Scientist: The target is an ESAT-6-like protein from Blautia.

Target sequence: MAEYIEAATEPLSADKGTMEAELNAVCAELQQLFQEMEELDSMWDGPASQAFAVQFQTDYQIMQDIIENLKGFIQCMQYAADEYNKCENTIAELISAIRI

Starting minibinder: DEERREIALDYADRIVEESDADTRDEAERLRDALRDVFGGDNVLEALIGLLRAAIRFRRAELRRLADDPDEETRRRFISRYQTLMRLLRAVFR

Predicted complex (target, then binder):
């Protein structure tokens, strides 16, 4: 089967609370990474600083996109079948993008 | 698929091999987190853990660079960061 993650892997709202807390902590650590990078950028001038700025902006956006997708994934899992219908399409797309 | 799994694990192995003693522990935690994505029971939890480990590894490298900003450390920082982003793209795309 191409799909190894089944809808029956994670029931109920208690898992939502735990995963949201973990994801919020990850978001806070990402903001700390951004802060630390900006502090380093202010200490460096010249070509190295420009390379960091370009690379960091791209990577920060990628990590933010991943966080948003995971948030959507968690939120979809907490609701009844009607809303789950739309969320399952989102979950299937995320799993396909992982390409396991 | 298995192809992307092998690519991602190869990137993680390179990150561990290229990490110095100050960042080796976080690089190994990143590799362990990646293995959990491919072999774990709860893939969503494992993906959150992988993202966390990637961010913590990057923060450890930034602190190493801020503490001793020589040119070789800076060059390796950029190279490993590119490898890390390729790893994340293989997993999350």
């Amino acid at each position: 089967m191409a799909e190894y993650i089944e809808a029956a892997t994670e029931p109920l709202s208690a898992d939502k609370g735990t995963m949201e807390a973990e994801l919020n902590a990850v978001c806070a650590e990402l903001q700390q990474l951004f802060q630390e990078m900006e502090e380093l950028d202010s200490m460096w001038d010249g070509p190295a600083s420009q390379a960091f700025a370009v690379q960091f902006q791209t990577d920060y956006q990628i990590m933010q996109d991943i966080i948003e997708n995971l948030k959507g994934f968690i939120q979809c899992m907490q609701y009844a079948a009607d809303e789950y219908n739309k969320c399952e399409n989102t979950i299937a797309e995320l799993i396909s993008a992982i390409r396991i | 698929d298995e192809e992307r799994r092998e690519i991602a694990l190869d990137y993680a192995d390179r990150i561990v091999e290229e990490s110095d003693a100050d960042t080796r522990d976080e690089a190994e935690r990143l590799r362990d987190a990646l293995r959990d994505v491919f072999g774990g029971d709860n893939v969503l939890e494992a993906l959150i853990g992988l993202l966390r480990a990637a961010i913590r590894f990057r923060r450890a490298e930034l602190r190493r660079l801020a503490d001793d900003p020589d040119e070789e450390t800076r060059r390796r920082f950029i190279s490993r960061y590119q490898t890390l982003m390729r790893l994340l793209r293989a997993v999350f795309r």

Colleague: All the structures and binding outcomes here are a model's predictions, not measurements.

Scientist: The first step is N42Q+L65F. Binder loop residue N42 has no steady target contact, while L65, in helix 3, rests on the target's L40 and W44. What happens?

Colleague: By the model, the design is less likely to bind. It gets no reliable placement on the target, so contacts cannot explain the loss.

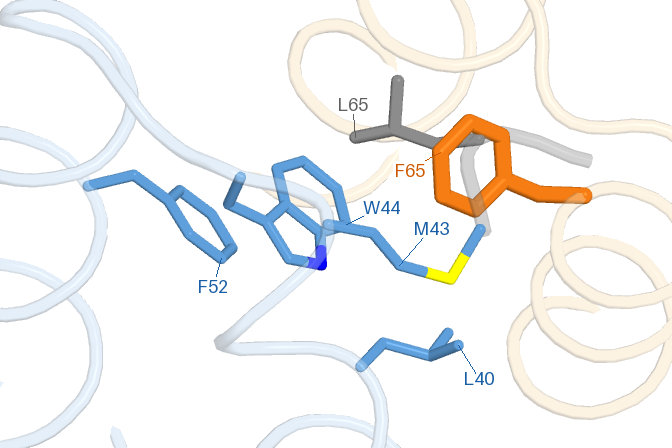
L65F with target L40, M43, W44 and F52; close-ups show the old side chain in gray, the new in orange and target residues in blue. In every panel, a dashed line is a polar contact in that particular model; a bond that most other predictions lack is treated as absent in the text.

Scientist: And L65F alone, against the same target pair?

Colleague: The modelled chance of binding is about unchanged. F65 still touches target L40 and W44, so the earlier loss probably involves N42Q, alone or in combination. The starting sequence remains the working design.

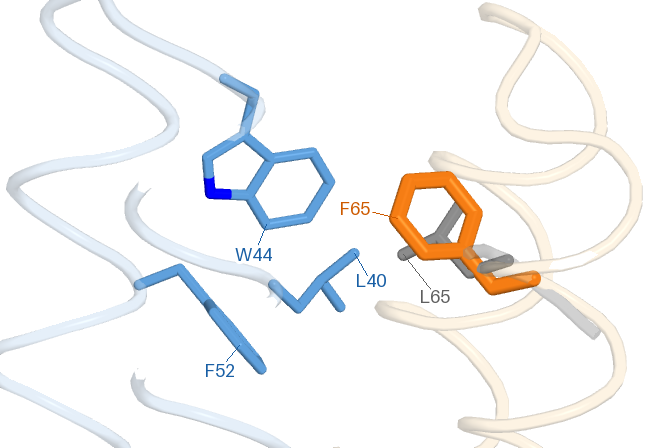
L65F beside target L40, W44 and F52.

Scientist: Next is L44F+Q82R. L44, in helix 3, meets target M19, F73 and I74; Q82, in helix 4, grazes target Q55.

Colleague: The model finds binding about as likely, and neither is kept. F44 adds target L70, while R82 still only grazes Q55. Leucine may already cover this hydrophobic patch adequately.

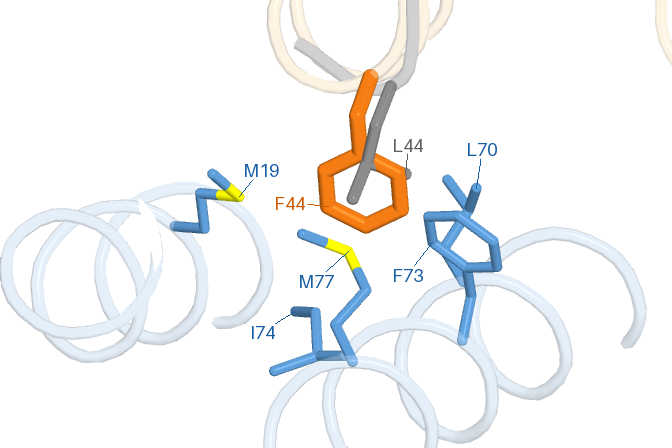
L44F among target M19, L70, F73, I74 and M77.

Scientist: What about R52Y+F92Y? R52, in helix 3, lies against target V26, and F92, in helix 4, against target I66.

Colleague: The predicted likelihood of binding holds level, so the working design stays. Y52 adds target E29 and Y92 adds target L70, but touching more residues brings no evident benefit.

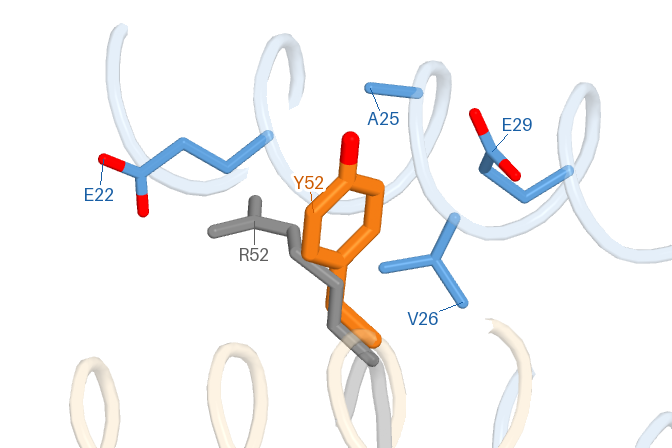
R52Y near target E22, A25, V26 and E29.

Scientist: R56Q changes a helix 3 arginine that forms a salt bridge with target E29. How does it fare?

Colleague: It is about as likely to bind, by the model, and is not retained. Q56 hydrogen-bonds to E29, which may compensate for the lost charge pair.

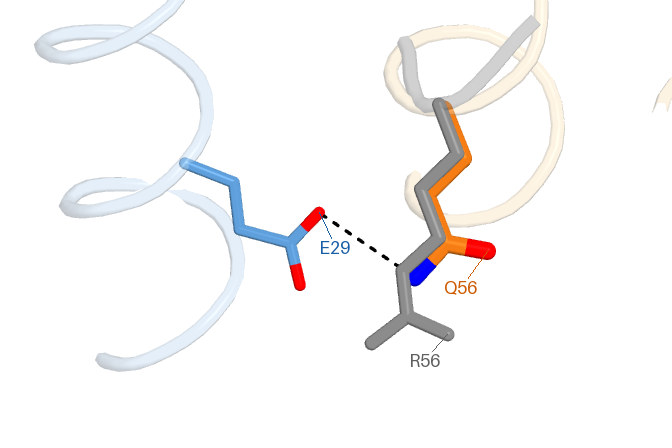
R56Q facing target E29.

Scientist: Then R58F+I78L. R58, in helix 3, touches target L33, and I78, in helix 4, touches target F52.

Colleague: The model makes this far more likely to bind, and it becomes the working design. F58 meets target L33 and F56, L78 keeps F52, and binder Y81 now reaches F52 too. A ring plausibly suits this nonpolar surface better than a charge, though neither mutation is tested alone.

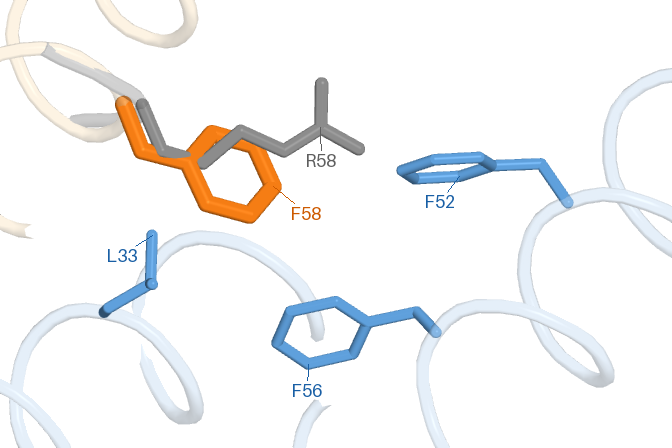
R58F with target L33, F52 and F56.

Scientist: What of L62N+M85Y? L62, in helix 3, now sits against target E36, M37 and L40, and M85, in helix 4, against target D59.

Colleague: Binding is predicted to be far less likely, so both are dropped. N62 retains M37 and L40, and Y85 hydrogen-bonds to D59 and touches target I62. However, binder F58 loses target F56, and binder R89 loses its salt bridge with D59. Burying a polar amide among hydrophobic residues may be costly, but the tyrosine could share the blame.

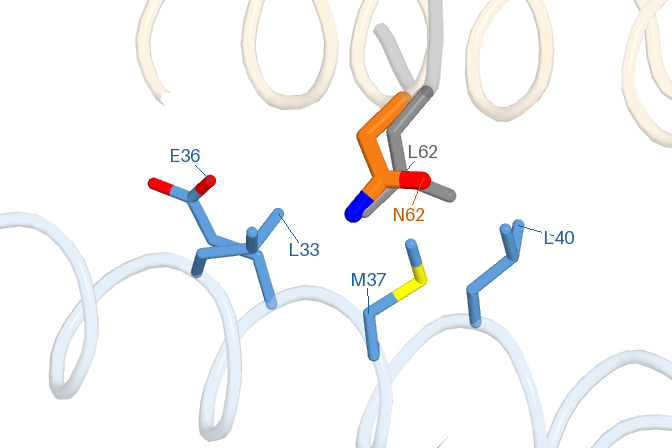
L62N beside target L33, E36, M37 and L40.

Scientist: L51V+R52W changes neighbours in helix 3. L51 contacts target V26, I66 and I67, and R52 contacts V26.

Colleague: By the model, the chance of binding hardly moves, and the pair is set aside. W52 spreads over target E22, A25, V26 and E29, but V51 only brushes its partners and binder R56 loses its salt bridge. Gains and losses may cancel.

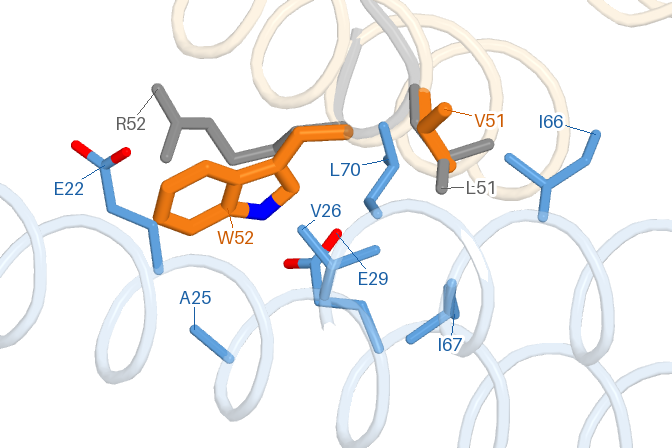
L51V+R52W with target E22, A25, V26, E29, I66, I67 and L70.

Scientist: And A66M, at a helix 3 alanine with no consistent target contact?

Colleague: It is neither more nor less likely to bind in the prediction, so alanine stays. M66 reaches target E39, L40 and M43; the contacts don't explain why that brings no gain.

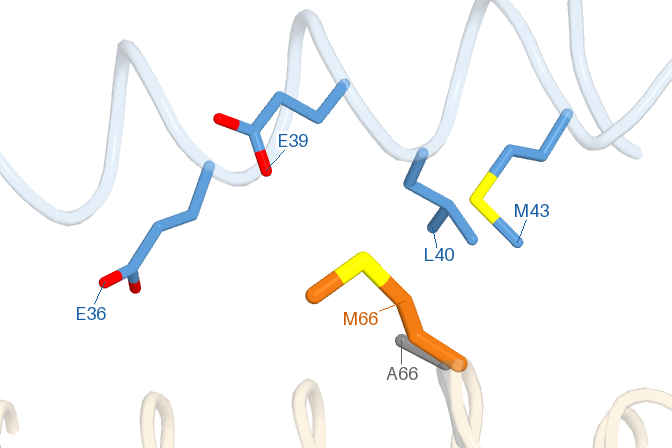
A66M near target E36, E39, L40 and M43.

Scientist: F92I replaces the helix 4 ring that now lies on target I66 and L70. What follows?

Colleague: The design is far less likely to bind, by the model, and F92 stays. No dependable bound arrangement emerges. Since tyrosine is tolerated here alongside R52Y, the site may need an aromatic ring's reach, which the shorter, branched isoleucine lacks.

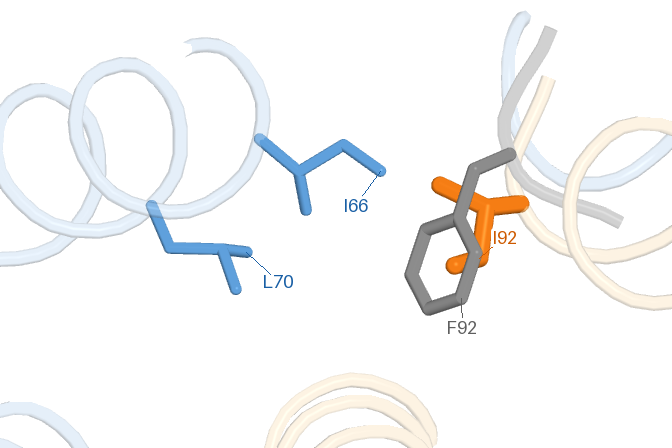
F92I beside target I66 and L70.

Scientist: What does L62F do, where leucine touches target E36, M37 and L40?

Colleague: It makes binding more likely in the model and joins the working design. F62 keeps those partners and adds target L33, F52 and F56, although binder F58 gives up F56. The ring seems to fill the space between two target helices.

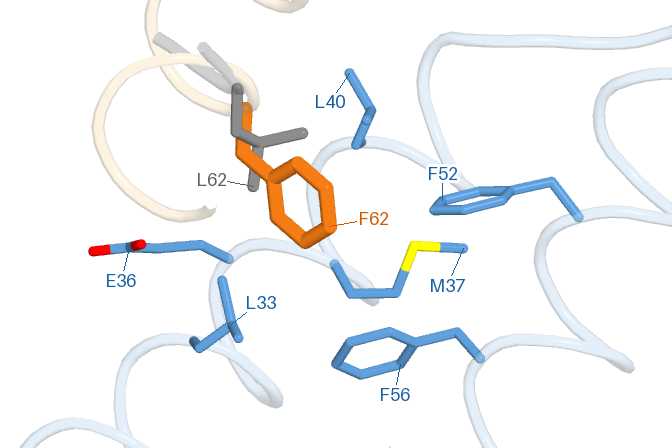
L62F among target L33, E36, M37, L40, F52 and F56.

Scientist: And F62W, putting a larger ring among those same residues?

Colleague: That is less likely to bind, the model says, so F62 remains. W62 lacks the contacts with target L33 and F56, and binder L51 and I55 lose target I66 and L33, respectively. Its bulk probably disturbs packing along helix 3.

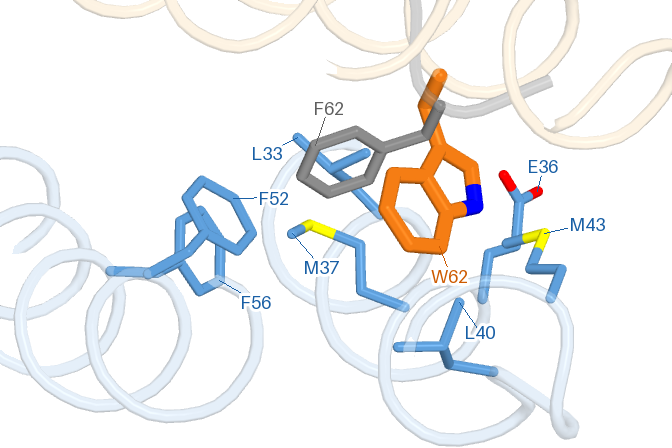
F62W with target L33, E36, M37, L40, M43, F52 and F56.

Scientist: F62M+A66V changes that phenylalanine along with A66, which now skims target L40 and M43.

Colleague: The predicted chance of binding falls, and neither is kept. V66 touches M43, while M62 holds target L33, E36, M37 and L40 but misses F52 and F56. Losing those aromatic partners is a plausible cause, though valine's effect is not separated.

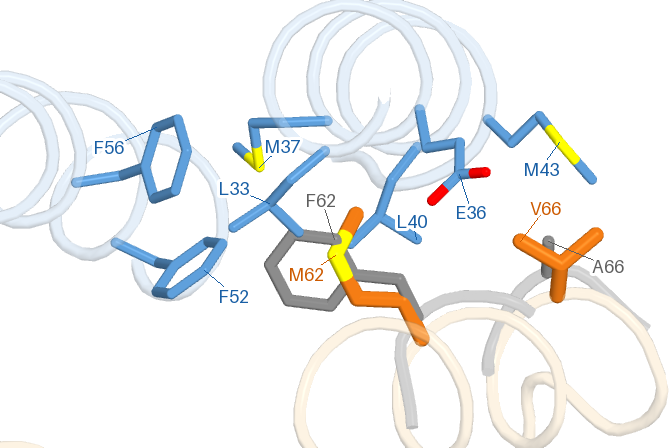
F62M+A66V with target L33, E36, M37, L40, M43, F52 and F56.

Scientist: How about R74F, where the helix 4 arginine leans on W44 in the target's loop?

Colleague: Binding comes out about equally likely in the model, and R74 stays. F74 touches target W44, A48, S49 and F52, but this apparently peripheral position may contribute little.

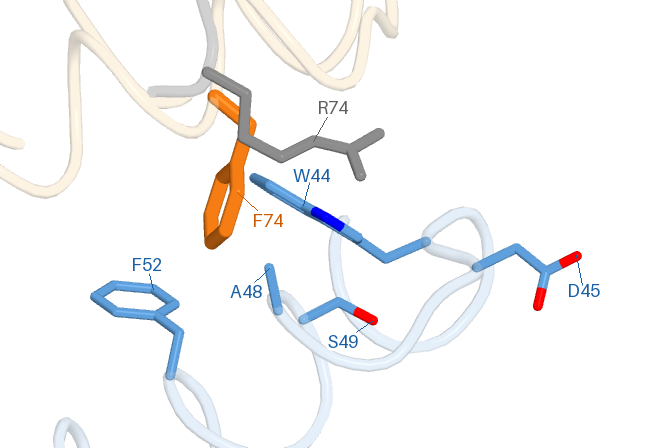
R74F near target W44, D45, A48, S49 and F52.

Scientist: Next is R63Q+Y81W. R63, in helix 3, grazes target E36. Y81, in helix 4, lies against target F52, F56 and D59 and hydrogen-bonds to D59.

Colleague: The model sees no real change in how likely binding is, so the working design stands. Q63 has no lasting contact, and W81 reproduces tyrosine's contacts, including the hydrogen bond. Either ring can apparently provide both packing and a donor.

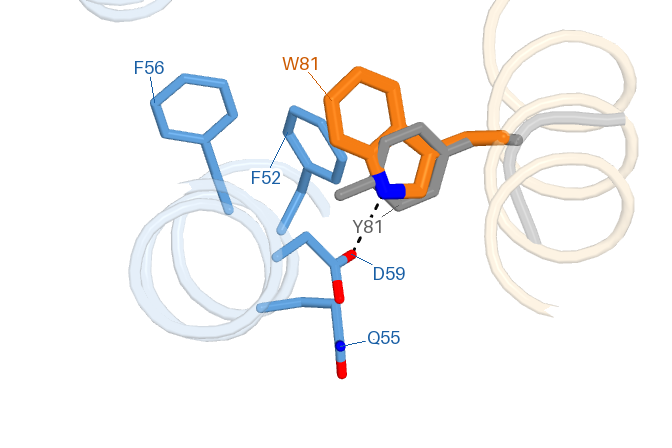
Y81W beside target F52, Q55, F56 and D59.

Scientist: What about A66M+R93Q? A66 skims target L40 and M43, while R93, at the binder's end, has no steady partner.

Colleague: This is more likely to bind, by the model, and becomes the working design. M66 lies across target E36, E39, L40 and M43, binder F77 gains target W44, and Q93 remains unengaged. Since A66M alone makes no difference in the earlier step, the gain may depend on F62 now being nearby, on removing the terminal arginine, or on both.

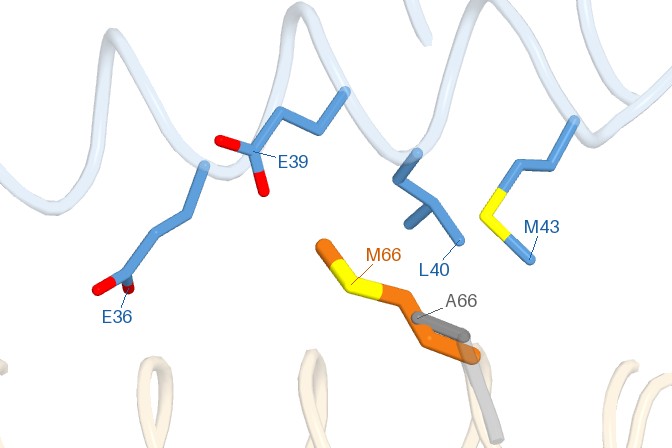
A66M with target E36, E39, L40 and M43.

Scientist: R74F+Y81R changes the arginine on target W44 and the tyrosine on target F52, F56 and D59. What results?

Colleague: Binding becomes far less likely in the prediction, and the pair is discarded. F74 touches W44 and F52; R81 forms a salt bridge with D59 but loses both phenylalanines. R74F is neutral in its earlier step, so suspicion falls on losing the ring at binder position 81.

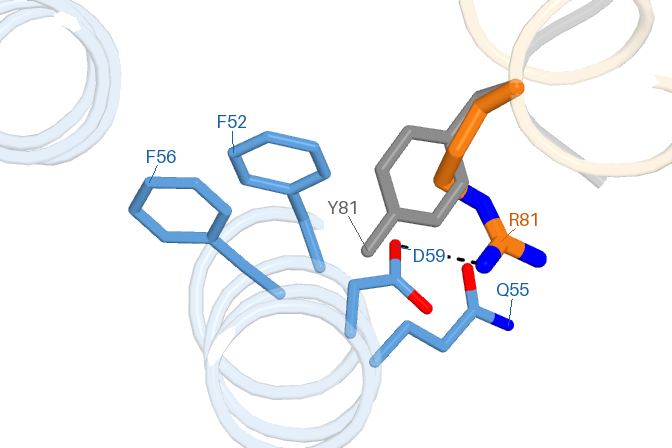
Y81R facing target F52, Q55, F56 and D59.

Scientist: And L44N+Y81K? L44 sits among target M19, F73, I74 and M77, and Y81 has the same partners as before.

Colleague: By the model, this too is far less likely to bind, and it is not kept. N44 makes only glancing contact, and K81 offers just a salt bridge with target D59. Both mutations remove hydrophobic packing, so either could be responsible.

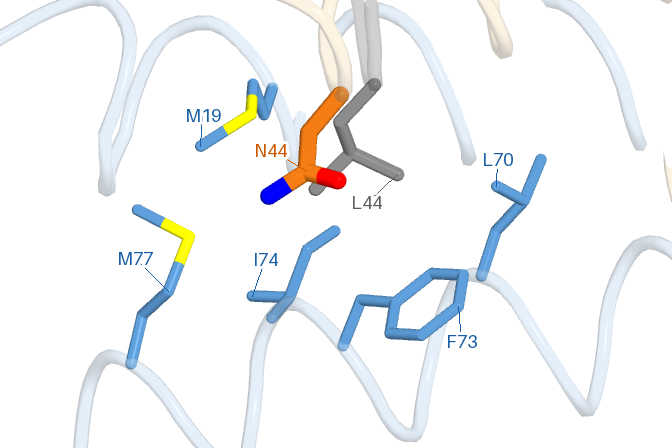
L44N among target M19, L70, F73, I74 and M77.

Scientist: Which design is best overall?

Colleague: The one carrying R58F+L62F+A66M+I78L+R93Q. It has a confidently predicted interface and, by the model, is far more likely to bind than the start.

Final sequence: DEERREIALDYADRIVEESDADTRDEAERLRDALRDVFGGDNVLEALIGLLRAAIRFFRAEFRRLMDDPDEETRRRFLSRYQTLMRLLRAVFQ

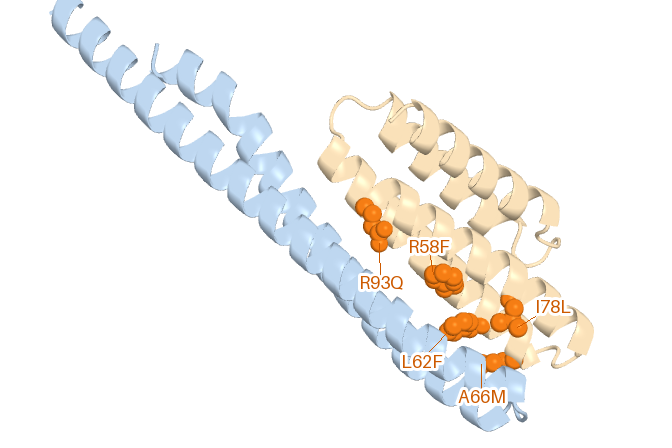
The final complex, with the target pale blue, the binder pale orange and side chains that differ from the start as orange spheres.

Scientist: So what does this target want from a binder?

Colleague: The predictions favor hydrophobic side chains along binder helices 3 and 4, with aromatic rings around target L33, F52 and F56. At binder position 62, phenylalanine does better than leucine or tryptophan. Position 81 appears to need a ring that also donates a hydrogen bond to target D59, either tyrosine or tryptophan, and position 92 favors a ring against target I66 and L70. Binder F58 with L78, and M66 with Q93, are favored as pairs.

Around these, binder L44, I48, L51, I55 and L65 cover nonpolar patches, while R56, R59 and R89 pair with target acids, although R56's salt bridge is replaceable. Extra contacts at positions 44, 52 and 74 bring no evident gain. The predictions argue against isoleucine at 92 and too much bulk at 62. Less directly, since the evidence comes from paired mutations, they discourage glutamine at 42, asparagine at 44 or 62, and trading the ring at 81 for a salt bridge.